# Nanobody recognition of a SnoaL-like protein

The target was a SnoaL-like protein from Actinomycetota.

Target sequence: MGDGNVGQEFLATQVQLLEAGDTAGLSQRYAEDAEFVRLDKVVRGRTGIKELFDAYLEQKPNIEQVEAVQITDDTVLYQAREQLDGREVWAVGTLVFVDGQVWRQSVAFIDR

Starting nanobody, numbered sequentially along the chain: EVQLVESGGGLVQAGGSLRLSCVASGIDLSNHLFAWYRQPPGNERDWVATIFQEDPGEADSVKGRFTVSRDNAKNTLYLQMNSLEPEDTATYYCWDLVDKIWGQGTLVTVSS

This is the structural model for those sequences.
């Protein structure tokens, strides 16, 4: 492992899966023991993560701009401006990769 | 306005080389994640390569043959394609994650 390739490939393909609404495909990008950490809850495992993405898509997200990205060999930090249910938020998140899959992810949605 | 324009495609014999260009306008290339994709005739669009800052990544199918680079002074991304094979025949697109835009595509045909 050991280069930024996994984070770059993930970001490129994950955005396209989100746009297609393919939450099953999205959840398969996560390790079986992955944890998705939000300010209000922690979700563990692919089934829970798929449900999390299903709920996210119900808010009709529109990613207006990815304002910042930092990528290391195994970590991605991002900040994006989004519309969720007609309100504008910042989504700030970090992803940590193990063996090509997301092992840990955190996301904070901050009202603007 | 942000725009990506690909060029450099054409007909080339197997074993040959081509360099594709993607000229970006209306954006600063720093901190953008750019990708090259290709769509073979009758097939889905496949990821080929990414570049974030100076850190490239390539799909296994093109590793060692294709090199992605950028020239910030010319606001241009490049895909150097060497040792071309008929299976590389496709329309090639550049894509920018930050602004979520695609170029129009440039056709590469590799004859045997």

All structures and binding outcomes were computed from models of the complex, and none was measured.

## 1. L33F/F34L/E54D

With L33F/F34L/E54D applied to the starting design, predicted binding was enhanced, and this candidate became the running best. In CDR1, Leu33 had rested on the target's helical Gln8 and Leu11; the larger Phe33 lay against Leu11 and Ala12 in a shifted pose. Neither position 34 nor position 54 in CDR2 held a steady contact before or after. Better nonpolar packing by Phe33 was a plausible cause, though it was not tested alone.

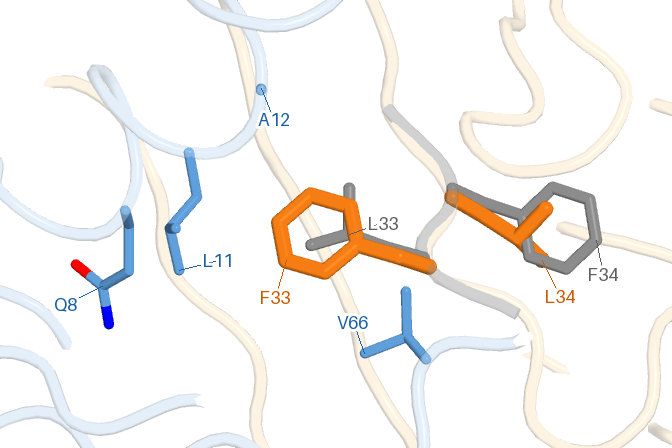
L33F/F34L near target Gln8, Leu11, Ala12 and Val66, with the old binder overlaid on the new pose, old side chains gray, new ones orange and target residues blue. Dashes in these pictures mark polar contacts in a single prediction; the discussion ignores those that don't recur across predictions.

## 2. W95F

W95F was flagged for a possible affinity loss and was not kept. In CDR3, Trp95 had spanned the target's Ala12, Val15 and Gln16, whereas Phe95 reached only Val15. The binder's Phe33 also lost contact with Ala12. In this setting, the smaller ring probably left too much of the helix uncovered.

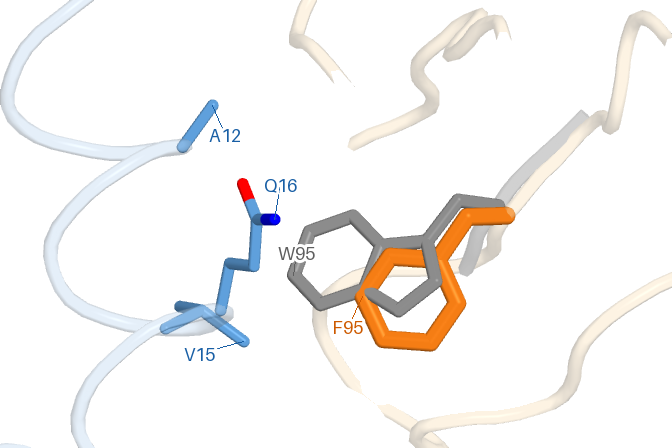
W95F beside target Ala12, Val15 and Gln16.

## 3. G57T

In the model, G57T appeared to leave the binder far worse at binding, and it was set aside. Gly57 in CDR2 had only grazed the target's Gln8, and the mutant had no reliable pose. Threonine adds bulk and restricts the backbone, which this version of the binder may not have accommodated.

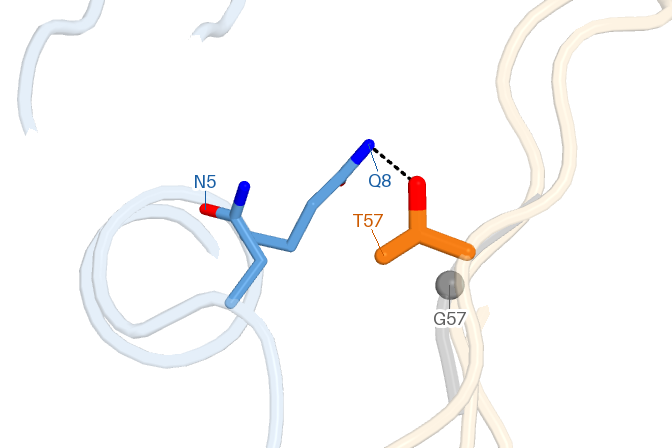
G57T near target Asn5 and Gln8.

## 4. P56T/G57S/V98Y

Swapped into the running best, P56T/G57S/V98Y left predicted binding about the same and was not retained. In CDR2, Thr56 remained peripheral like the proline, while Ser57 settled against the target's Gly4 and Gln8 and hydrogen-bonded to the Asn5 backbone. In CDR3, Tyr98 traded valine's contacts with target Glu64 and Gln65 for Glu67, Val69 and a backbone hydrogen bond with Val66. The pose shifted, and losses elsewhere, including the bond from binder Tyr37 to target Gln16, may have offset these gains.

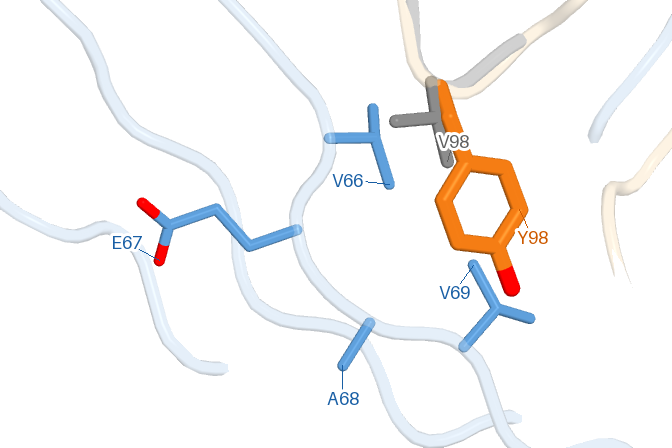
V98Y beside target Val66 to Val69, with the old binder overlaid on the new pose.

## 5. T50V/V98Q

With T50V/V98Q applied, predicted binding improved, giving a new running best. In CDR2, Thr50 had scarcely met the target's Gln8 and Ala12, but the similarly shaped, nonpolar Val50 packed against Gln8. Gln98 left target Glu64 and Gln65 to lie against Val66, making a backbone-to-backbone hydrogen bond with that strand residue. As the pose moved, binder Phe33 gained contacts with target Gln8 and Ile71. The benefit could not be assigned to either mutation alone.

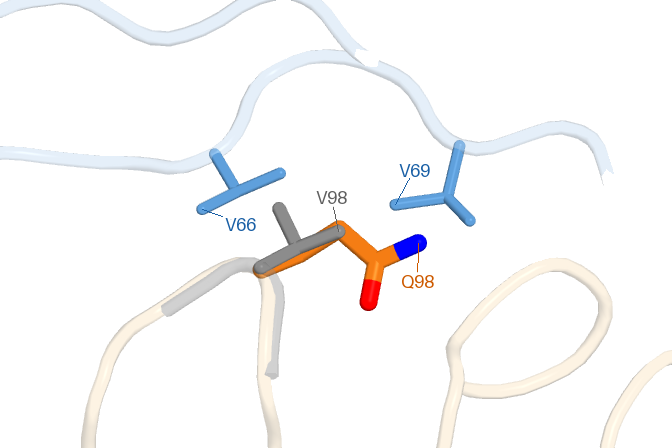
V98Q near target Val66 and Val69, with the old binder overlaid on the new pose.

## 6. V50T/Q98F

V50T/Q98F raised a flag for possible affinity loss and was dropped. Restoring Thr50 replaced packing against the target's Gln8 with a hydrogen bond. Phe98 kept both interactions with target Val66 and also reached Val69. The contacts did not readily explain the decline, although a hydroxyl at position 50 may have cost more to strip of water than its bond repaid.

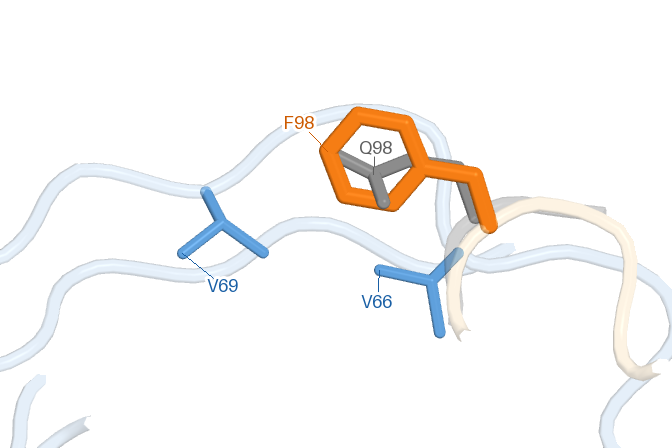
Q98F beside target Val66 and Val69.

## 7. I51H/F52M/Q53H

I51H/F52M/Q53H appeared to make the modelled binder much worse at binding and was discarded. Within CDR2, Phe52 had covered the target's Val69, Gln70 and Ile71, while Ile51 and Gln53 only brushed Gln8 and Gln70, respectively. No dependable pose emerged. Exchanging a flat ring for flexible methionine may have loosened the strand contact, but either histidine could also have disturbed the loop.

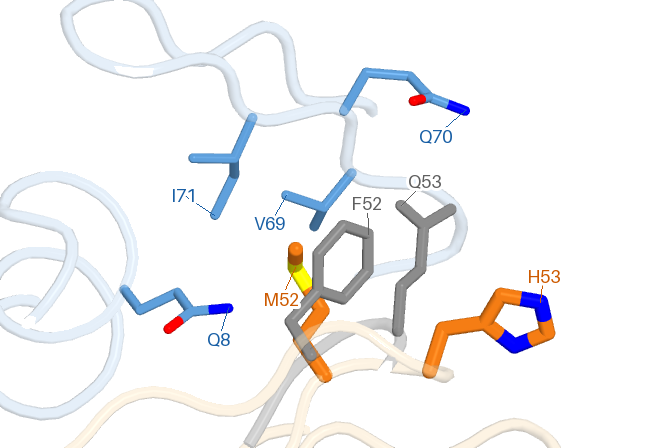
F52M/Q53H near target Gln8, Val69, Gln70 and Ile71.

## 8. P56A/W95H/L97K

Introduced into the running best, P56A/W95H/L97K severely impaired predicted binding and was rejected. Pro56 had been marginal, but in CDR3 Trp95 had rested on the target's Val15 and Leu97 on Val66. The model could not place the mutant with confidence. A polar ring and a charged side chain were probably poor partners for those valines, though their effects were not separated.

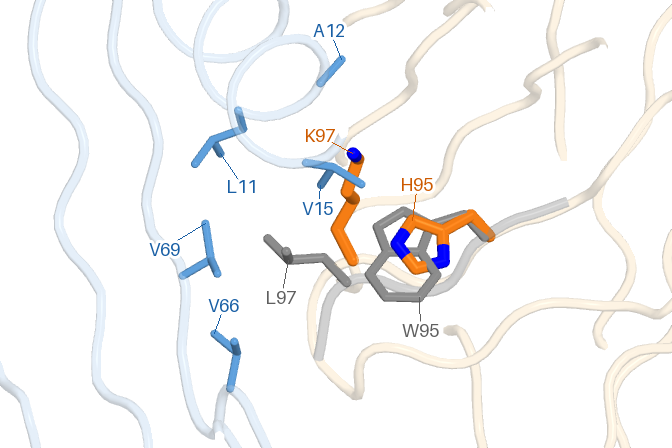
W95H/L97K near target Leu11, Val15 and Val66, with the variant overlaid on the earlier pose.

## 9. G57N/L97V

With G57N/L97V applied, binding was predicted to fall sharply, so the running best stood. Gly57 had lightly touched the target's Gly4 and Gln8, and Leu97 had packed against Val66. The new pose was too uncertain to interpret. Valine may have been too short to replace leucine, although Asn57 could also have contributed.

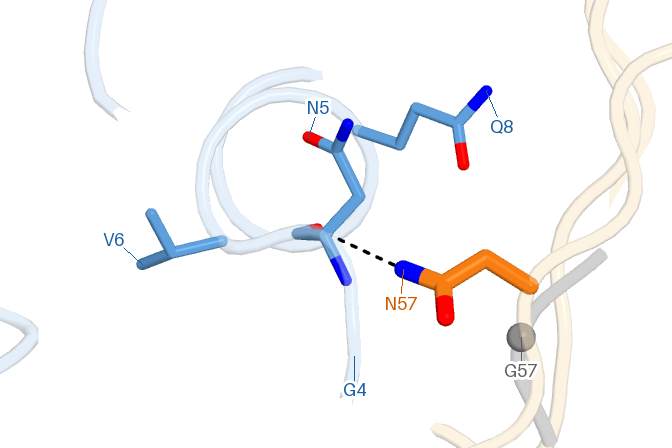
G57N near target Gly4, Asn5, Val6 and Gln8.

## 10. D55E/L97V

The flag on D55E/L97V was for a possible large affinity loss, and it too was dropped. Asp55 in CDR2 had bonded to the target's Gln8 through its backbone, which glutamate could in principle also do, yet no reliable pose remained. This second setback with Val97 strengthened the suspicion that shortening it weakened packing near target Val66, without clearing Glu55.

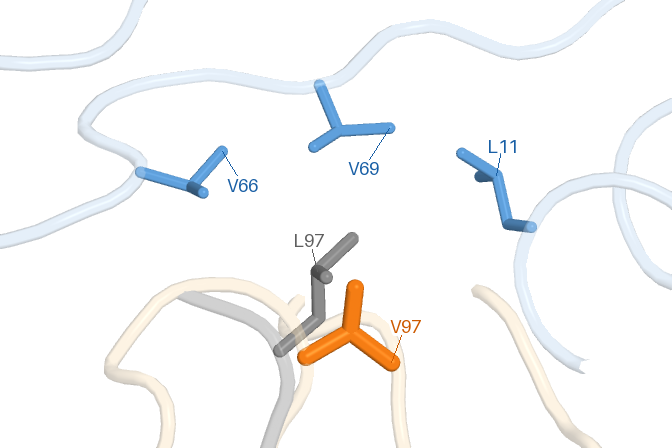
L97V near target Leu11, Val66 and Val69, with the variant overlaid on the earlier pose.

## 11. G57T

In this model, G57T appeared to leave the binder better at binding, and it joined the running best. Where glycine had made only glancing contacts, Thr57 packed against the target's Gly4 and Glu9 and hydrogen-bonded to Gln8 and the Asn5 backbone. Its methyl and hydroxyl groups seemed well matched to this junction of loop and helix. The same mutation had fared badly in candidate 3, before T50V/V98Q, which suggested that those mutations had positioned the binder to accept it.

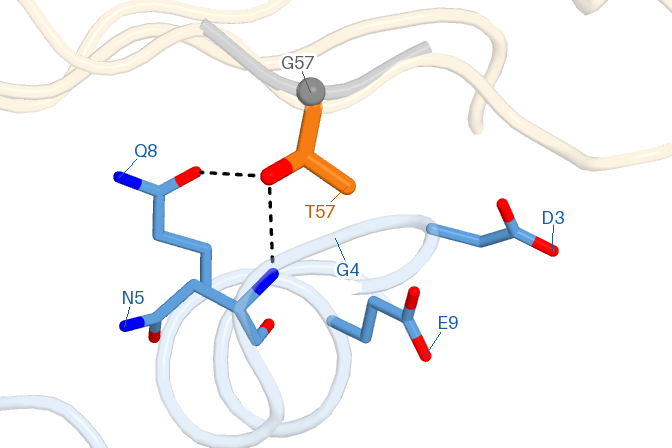
G57T beside target Gly4, Asn5, Gln8 and Glu9.

## 12. F52V

Placed in the running best, F52V greatly weakened predicted binding and was not kept. Val52 touched the target's Gln8 but gave up phenylalanine's contacts with Val69, Gln70 and Ile71. Framework Tyr37 of the binder also lost target Val15. Since valine is itself nonpolar, the position evidently needed the reach or shape of the ring as well.

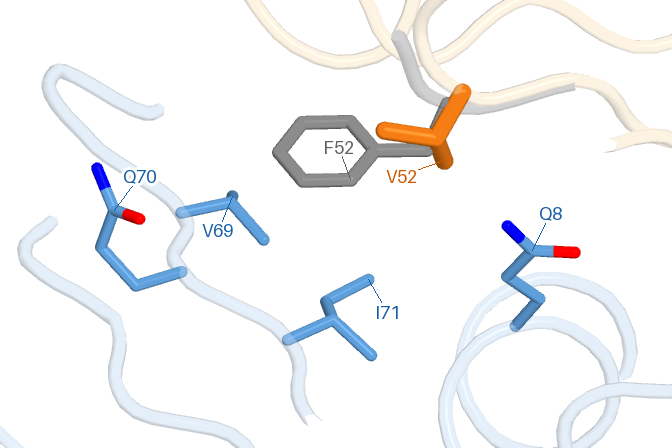
F52V near target Gln8, Val69, Gln70 and Ile71.

## 13. L97Q

With L97Q applied, expected binding was greatly reduced, and Leu97 stayed. Leucine had lain against the target's Val66, whereas the glutamine mutant could not be reliably positioned. This single mutation isolated the sensitivity of position 97, probably because an amide was poorly suited to the nonpolar surface there.

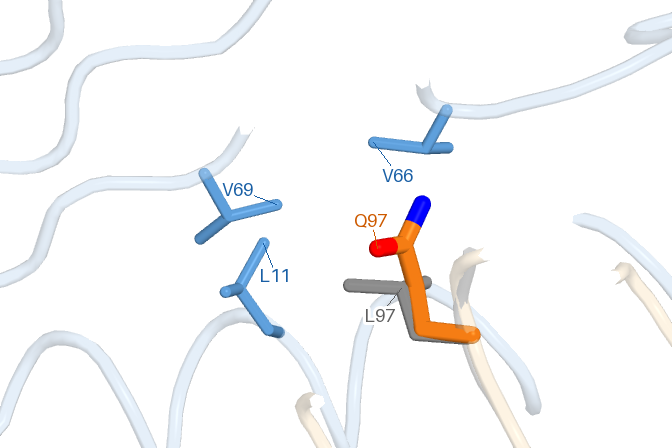
L97Q near target Leu11, Val66 and Val69, with the variant overlaid on the earlier pose.

## 14. P56T/W95F

P56T/W95F was flagged for a possible affinity gain and became the running best. Thr56 skimmed the target's Met1, Gly2 and Gly4 in addition to Gln8, and Phe95 preserved tryptophan's contact with Val15. Unlike in candidate 2, Trp95 had been packing against Val15 alone, so the smaller ring had less to lose. These small contact changes did not establish which mutation helped.

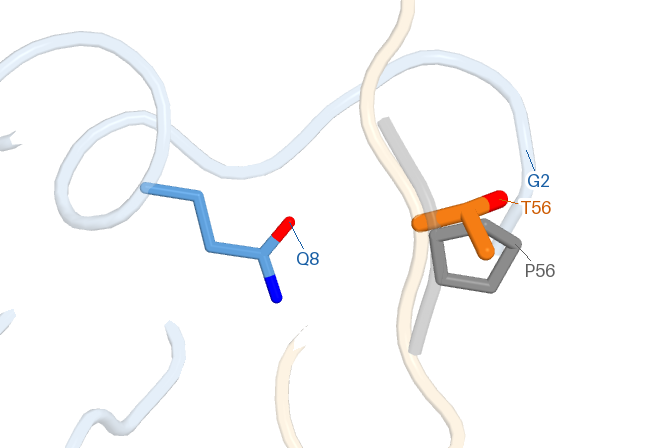
P56T near target Gly2 and Gln8.

## 15. E58Y/K100R

E58Y/K100R appeared to improve binding in the model and was carried forward. In CDR2, Glu58 had grazed the target's Gly2, and Tyr58 found no steady partner. In CDR3, Lys100 had hydrogen-bonded to the backbone of target Ile63, whereas Arg100 packed against that residue. Binder Tyr37 and Leu97 lost their packing with target Gln16 and Val66, respectively, so the contacts offered no clear reason for the gain.

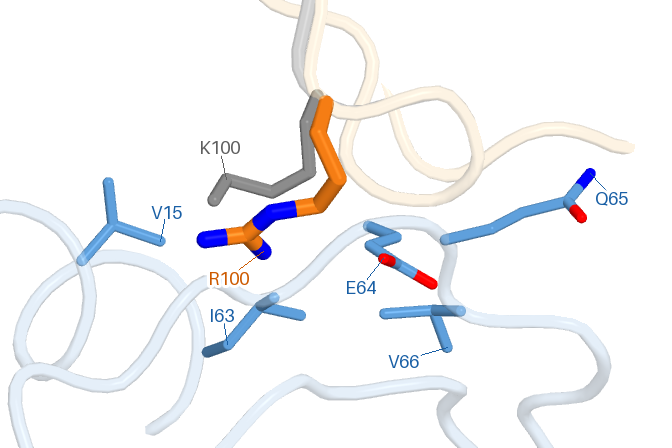
K100R near target Val15 and Ile63 to Val66.

## 16. D55N/L97F

Swapped into the running best, D55N/L97F did not appreciably alter predicted binding and was not adopted. Asn55 preserved the backbone hydrogen bond to the target's Gln8. Phe97 packed against target Leu11, Val15 and Val66, which leucine by then only brushed. A larger nonpolar residue thus seemed tolerated, although the added contact brought this pair no net benefit.

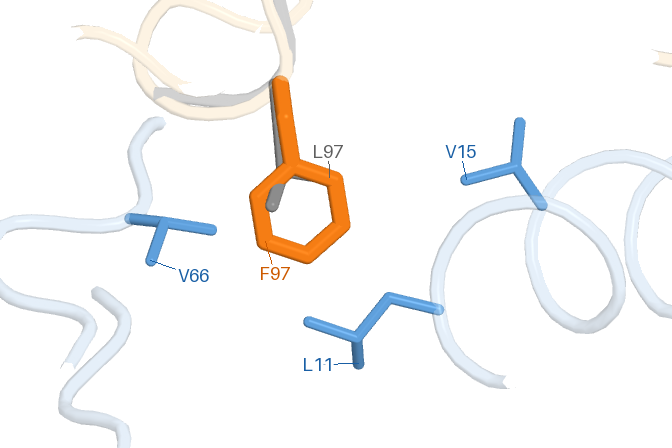
L97F beside target Leu11, Val15 and Val66.

## What the predictions favored

Candidate 15 was the best overall, with a confidently modelled interface and predicted binding far better than the start. It carried L33F/F34L/T50V/E54D/P56T/G57T/E58Y/W95F/V98Q/K100R.

Final sequence: EVQLVESGGGLVQAGGSLRLSCVASGIDLSNHFLAWYRQPPGNERDWVAVIFQDDTTYADSVKGRFTVSRDNAKNTLYLQMNSLEPEDTATYYCFDLQDRIWGQGTLVTVSS

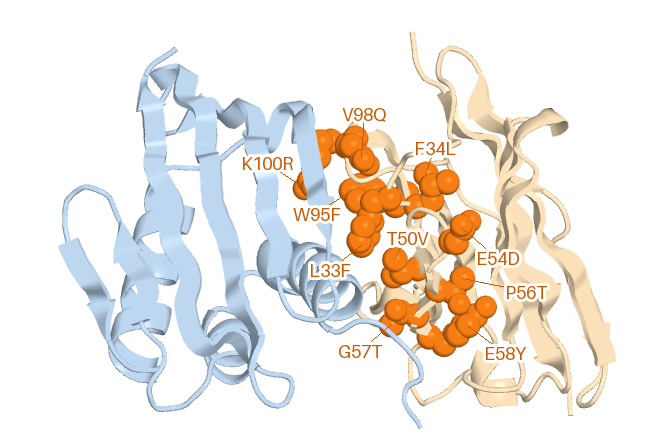
The final complex, with the target pale blue, the binder pale orange and side chains that differ from the start as orange spheres.

The predictions favored covering the target's helix from Gln8 to Glu19 together with the strand residues from Ile63 to Ile71. On the binder, aromatic rings suited position 33 against Leu11 and Ile71, position 52 against Val69 and Ile71, and position 95 against Val15. Position 97 appeared to need a sizeable nonpolar side chain, leucine or phenylalanine. The framework contributed too: Tyr37, Trp47 and Trp102 lay along the helix, and Arg45 formed a salt bridge with target Glu19.

Target Gln8 was a hub, met by binder Val50, the Asp55 backbone and Thr57, a small hydroxyl-bearing residue that also bonded to the target's Asn5 backbone. Along the strand, the favored design paired the backbone of its Gln98 with target Val66 and laid Arg100 against Ile63.

The models argued against shrinking Phe52 or making position 97 polar, and less directly against shortening Leu97. Extra contacts did not guarantee a predicted gain, and mutations at positions 57 and 95 had to be judged in the context of the rest of the binder.